A minibinder for a YueI family protein, step by step

The starting design is a 77-residue minibinder that lays its third strand alongside a strand of its target, a YueI family protein from Desulfitobacteriaceae.

Target: MSEKQSELEQRLMVGLHGTPELKHHEKVQHLGQFRERIIRLLTKNQVEDNHVYPEIEEALKDPRAIRLLLNGDLAYRYRDKYIKIARKHSKPYTVVNDPSLKGNAGLVVVADHAVDVDKIEVK

Starting design: MNEKVRRVLKKLFPGLKDLTQNGRTFRFIFNGAEIQMNYTEETTPEEIAATLRNTAYNILDEPDEEKIEEYLKEILS

Predicted starting complex, target first:
């Protein structure tokens, strides 16, 4: 994650959120992304659900959305349905394979700046 | 470790395109998908191998377990 090189942001986050270990844990829960950049998130179980969550297409239509990130832990058949939606709206996607990211996030829709969305998870 | 991972990626995913590396982050295109592989200095060779194995099983149309394990030996050596 290129944002790990932003030492100033990291130091400010430690002051607000505790030690670097706590900030690392937060990123683990969000596919390595700063929480404030996330527009929407599904857990692995939600991505594996037969239900296709319309909140993700809504997020991908957001002009602030730059990319769909998918957890590489998921089998292809579960990722494909959301990849097709990202393509429909001309948004690139990346399948992330990082053994340090042991959190439960299955996909995230992200911006390239802080958007501070209050509720990123879907019920 | 980076040189081993680069070699193993090319073996696991023959025909991968646009392989780039920034530090311990690798990106490439395979079967029309962008794939990112990342690890840290603290990631063990066993964890790296397990992630590469899982990636191969999730991306390859017909994964060959014997070949995959053969290629992963380089990571564990």
């Amino acid at each position: 994650m290129s944002e790990k090189q932003s030492e100033l942001e990291q130091r400010l986050m430690v002051g607000l959120h505790g030690t670097p270990e706590l900030k690392h844990h937060e990123k683990v829960q969000h596919l390595g992304q700063f929480r404030e950049r996330i527009i929407r998130l599904l857990t692995k179980n939600q991505v594996e659900d037969n239900h296709v969550y319309p909140e993700i297409e809504e997020a991908l239509k957001d002009p602030r959305a730059i990319r769909l990130l998918l957890n590489g832990d998921l089998a292809y058949r579960y990722r494909d349905k959301y990849i097709k939606i990202a393509r429909k709206h001309s948004k690139p996607y990346t399948v992330v394979n990082d053994p340090s990211l042991k959190g439960n996030a299955g996909l995230v829709v992200v911006a390239d700046h802080a958007v501070d969305v209050d509720k990123i998870e879907v019920k | 470790m980076n040189e081993k991972v680069r070699r193993v990626l090319k073996k696991l995913f023959p025909g991968l395109k646009d392989l780039t590396q920034n530090g311990r982050t690798f990106r490439f295109i395979f079967n029309g998908a962008e794939i990112q592989m990342n690890y840290t200095e603290e990631t063990t060779p066993e964890e790296i191998a397990a992630t590469l194995r899982n990636t191969a099983y999730n991306i390859l149309d017909e994964p060959d377990e014997e070949k995959i394990e053969e290629y992963l030996k380089e990571i564990l050596s």

Binder residues Glu34, Gln36 and Asn38 form backbone hydrogen bonds with target Val95 and Asn97, while the binder's second helix meets target Gly72, Asp73, Asn97 and Pro99. All structures and outcomes here are computed predictions, untested by experiment. Each step alters the parent sequence, meaning the best design so far.

Step 1. Problem: Binder Ile35, in the pairing strand, rests against target Val95. What does I35R do? Solution: It ranks far worse, and the binder cannot be placed reliably. A charged side chain probably suits this nonpolar contact poorly.

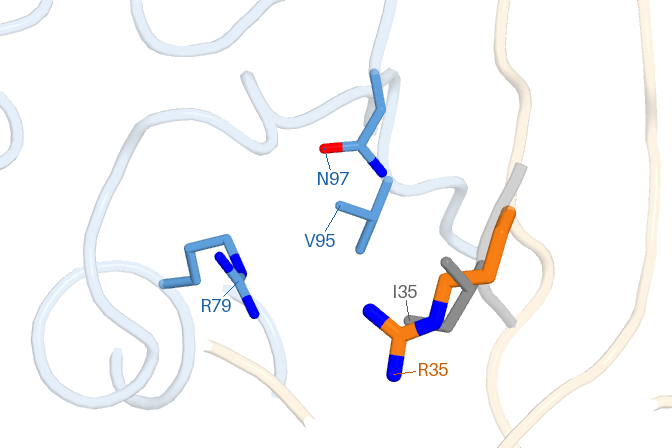
I35R near target Arg79, Val95 and Asn97, with the old side chain gray, the new one orange and target residues blue. Dashes in these pictures mark polar contacts in a single prediction; the text goes by what most predictions agree on, which may be fewer bonds.

Step 2. Problem: Binder Glu34 forms a salt bridge with target Arg67 and a hydrogen bond with Thr94; Thr51, in the second helix, touches target Asn97 and Pro99. How does E34R/T51N fare? Solution: The pair is predicted to impair binding. No dependable arrangement emerges. Repulsion from Arg67 is plausible, but this step cannot separate the substitutions.

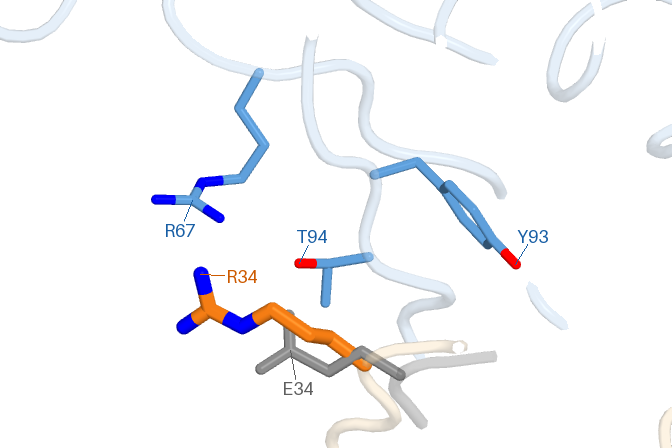
E34R with target Arg67, Tyr93 and Thr94.

Step 3. Problem: Binder Asn38 pairs with the backbone of target Asn97, and touches and hydrogen-bonds to Asp98. What follows from N38S? Solution: Predicted affinity rises sharply, and this becomes the parent sequence. Serine keeps those contacts, and binder Gln36 now touches target Val96. The smaller polar side chain may let the strands settle together.

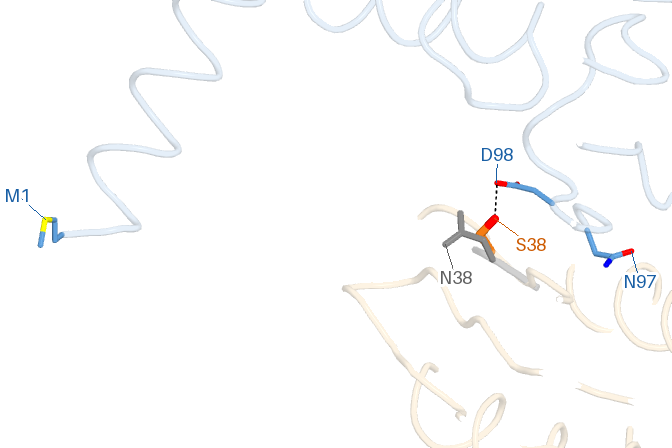
N38S with target Met1, Asn97 and Asp98.

Step 4. Problem: Binder Ala33, early in the pairing strand, lies against target Tyr93. How does A33E compare? Solution: It brings a predicted gain and is carried forward. Glutamate keeps the Tyr93 contact and adds a salt bridge to target Arg79. Other models containing Glu33 show a hydrogen bond to Tyr93 instead, so either polar interaction may contribute.

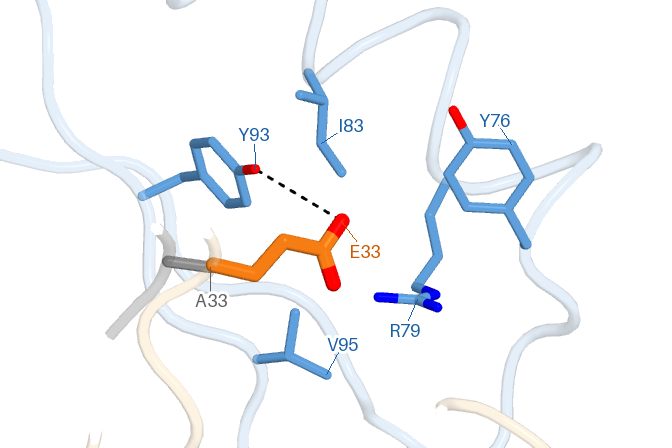
A33E with target Tyr76, Arg79 and Tyr93.

Step 5. Problem: In the binder's second helix, Thr55 touches and hydrogen-bonds to target Asn97, while Ile59 has no lasting target contact. What does T55M/I59L do? Solution: The pair is predicted to stabilize the complex, and both join the parent sequence. Met55 lies against Asn97 without the hydrogen bond, Leu59 finds no regular partner, and binder Asn54 loses its bond to target Asp73. Better packing may outweigh these losses, though neither substitution can be credited alone.

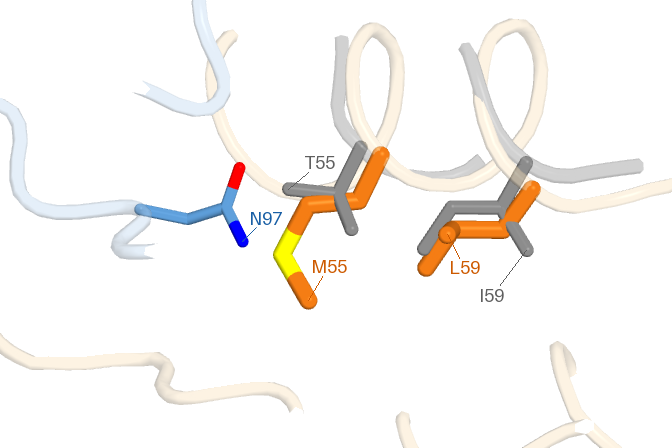
T55M/I59L with target Asn97.

Step 6. Problem: Binder Ser38 hydrogen-bonds to the acidic target Asp98. How does S38R fare? Solution: The predicted loss is large. Arginine keeps the backbone pairing and forms a salt bridge with Asp98, but binder Gln36 loses contact with target Val96. Bulk seems to matter more than charge here, consistent with serine outranking asparagine.

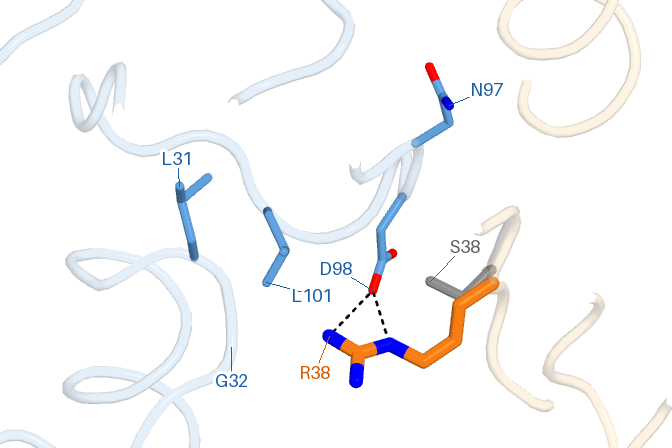
S38R with target Asn97, Asp98 and Leu101.

Step 7. Problem: Binder Met37, in the pairing strand, leans on target Asn97. What happens with M37R? Solution: Predicted affinity falls steeply. The binder's placement is uncertain, so contacts offer no explanation; arginine may bring charge into a space suited to nonpolar packing.

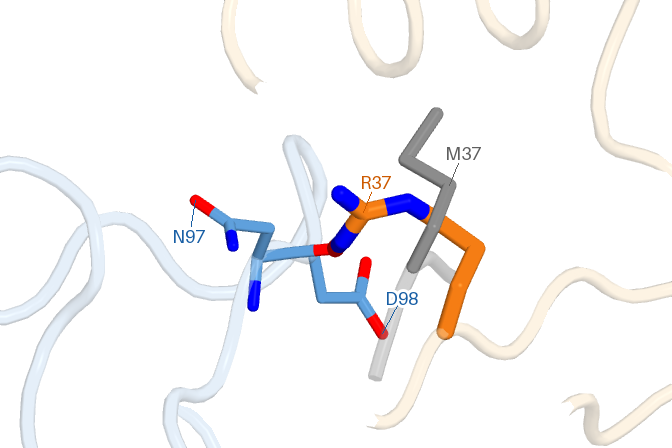
M37R with target Asn97 and Asp98.

Step 8. Problem: In the binder's second helix, Glu47 touches target Pro99 and forms a salt bridge with Lys102, while Met55 meets target Asn97. Where does E47M/M55H rank? Solution: It ranks far worse, without a trustworthy model of the complex. Removing the acid, replacing flexible methionine with a polar ring, or both could be responsible.

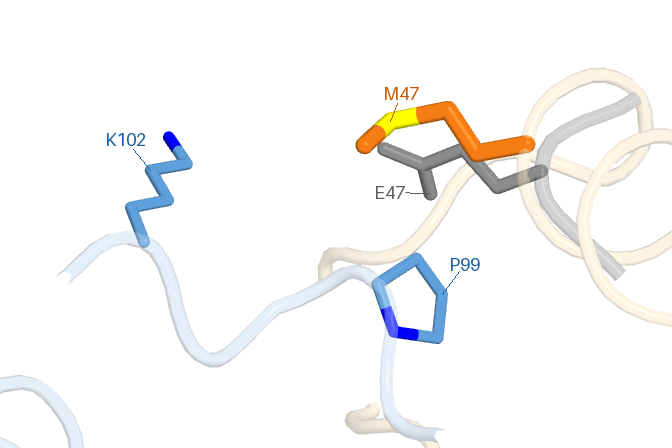
E47M with target Pro99 and Lys102.

Step 9. Problem: Binder Glu34 engages target Arg67 and Thr94. What does E34K do? Solution: It is predicted to impair binding. Lysine retains only the backbone bond to target Val95, and contacts elsewhere are both gained and lost. The likely cost is trading a salt bridge for a positive charge near Arg67.

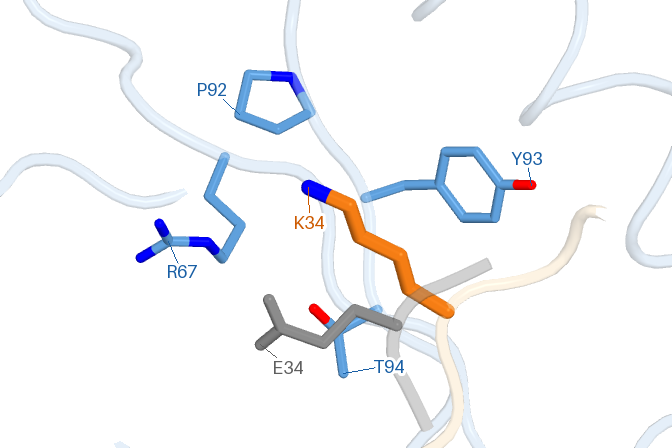
E34K with target Arg67, Pro92, Tyr93 and Thr94.

Step 10. Problem: Binder Gln36 bonds through its backbone to target Val95 and Asn97, and touches Val96. How does Q36L compare? Solution: Predicted binding is essentially unchanged, and the parent sequence keeps glutamine. Leucine preserves these contacts and adds one with target Thr94, suggesting that the backbone does much of the work here.

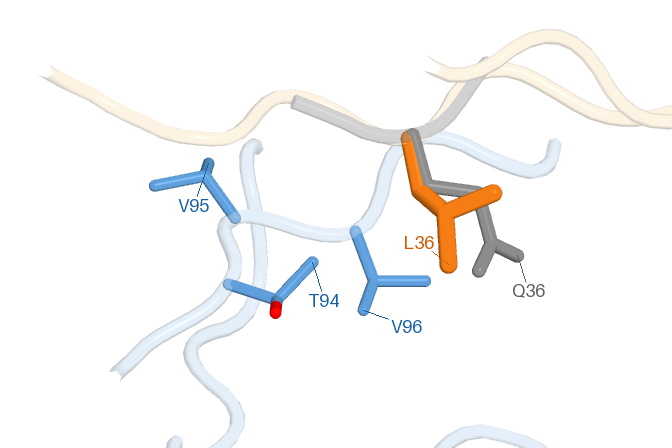
Q36L with target Thr94, Val95 and Val96.

Step 11. Problem: Binder Glu33 touches and hydrogen-bonds to target Tyr93, while Tyr39, in a binder loop, grazes target Asp98 and Pro99. What comes of E33K/Y39F? Solution: A large predicted loss follows. Lys33 touches Tyr93 without the hydrogen bond, and Phe39 rests on Pro99. A positive charge near target Arg79 or the missing tyrosine hydroxyl could each matter.

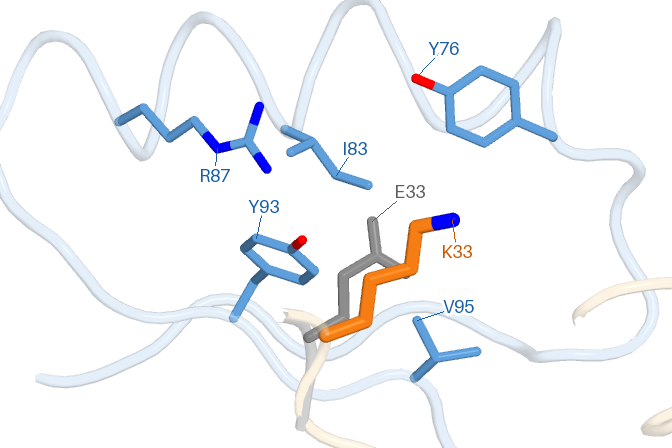
E33K with target Tyr76, Arg87 and Tyr93.

Step 12. Problem: Binder Glu34 has target Arg67 and Thr94 as its side-chain partners. What does E34R do alone? Solution: Predicted affinity falls. Only the backbone bond to target Val95 survives at this position, and binder Glu33 loses its hydrogen bond to target Tyr93. Together with step 9, this suggests that Arg67 favors an acidic partner over a basic one.

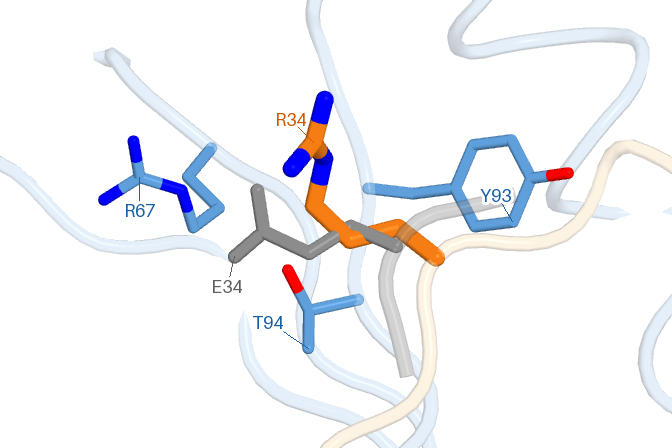
E34R with target Arg67, Tyr93 and Thr94.

Step 13. Problem: Binder Ile35 sits against target Val95. How does I35K fare? Solution: It is predicted to destabilize the complex greatly. Lysine lands near the positive target Arg79, and binder Asn58 loses its bond to the backbone of target Gly72. Repulsion and poorer nonpolar packing could explain both this result and step 1.

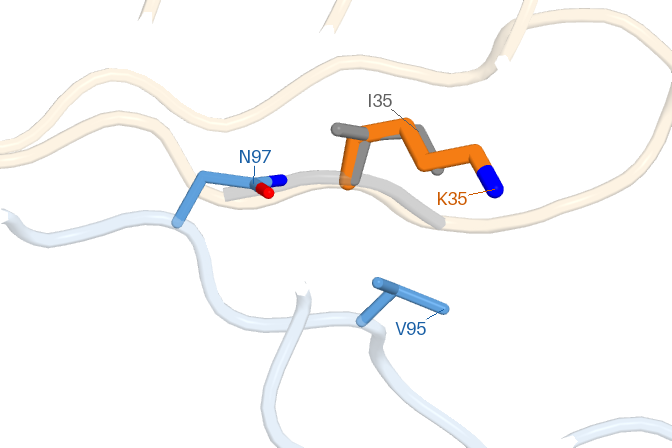
I35K with target Val95 and Asn97.

Step 14. Problem: Binder Tyr39 only brushes target Asp98 and Pro99. What is the effect of Y39H? Solution: The variant ranks worse. Histidine grazes Asp98 alone, binder Ser38 loses its hydrogen bond to that residue, and binder Gln36 leaves target Val96. Tyrosine may help hold the neighboring strand in position.

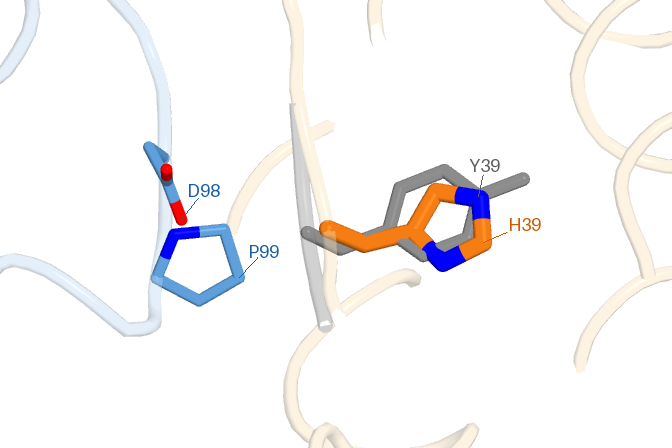
Y39H with target Asp98 and Pro99.

Step 15. Problem: What if Y39R replaces the same tyrosine beside target Asp98 and Pro99? Solution: It is predicted to impair binding severely. Arginine skims Asp98, the contacts lost in step 14 disappear again, and so does the hydrogen bond from binder Glu33 to target Tyr93. These scattered losses also suggest a supporting role for tyrosine.

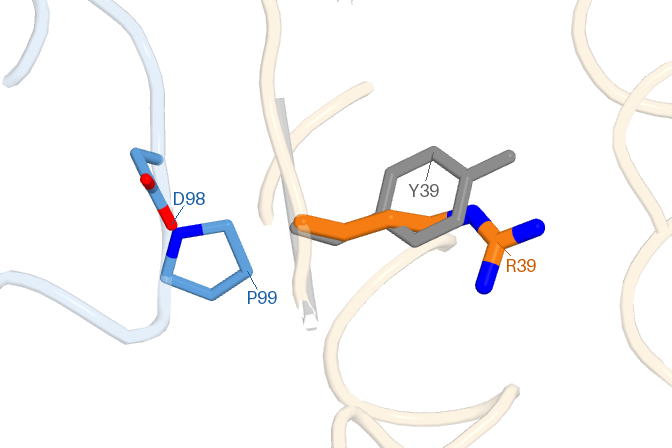
Y39R with target Asp98 and Pro99.

Step 16. Problem: Binder Gln36 pairs with target Val95 and Asn97 and touches Val96; Asn58, in the second helix, hydrogen-bonds to the backbone of target Gly72. How does Q36H/N58L compare? Solution: It ranks far worse, and its binding geometry is unresolved. Leucine's side chain cannot make that hydrogen bond, a plausible cost, but histidine may contribute too.

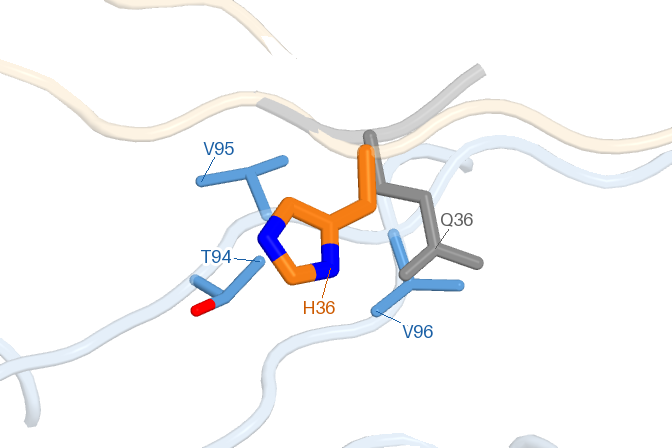
Q36H, overlaid on the parent's pose, with target Thr94, Val95 and Val96.

The best design overall comes from step 5 and carries A33E/N38S/T55M/I59L. It ranks far better than the start, and its interface is predicted with confidence.

Final design: MNEKVRRVLKKLFPGLKDLTQNGRTFRFIFNGEEIQMSYTEETTPEEIAATLRNMAYNLLDEPDEEKIEEYLKEILS

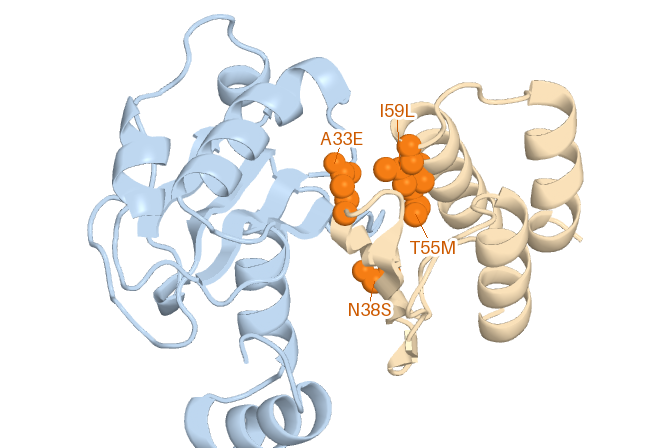
The final complex, with the target pale blue, the binder pale orange and side chains that differ from the start as orange spheres.

The predictions favor a binder whose residues 34, 36 and 38 pair with the backbone of target Val95 and Asn97. Along that strand they prefer glutamate at 33 and 34, facing target Tyr93 and Arg67, nonpolar side chains at 35 and 37, and a small polar serine at 38. Position 36 accepts glutamine or leucine, and Tyr39 is worth keeping despite its light contact. In the binder's second helix, Glu47, Thr51, Asn54, Met55 and Asn58 complete the interface, though none was varied alone. The substitutions to avoid are above all positive charges at 34, 35, 37, 38 and 39, and possibly 33, even where a salt bridge can form.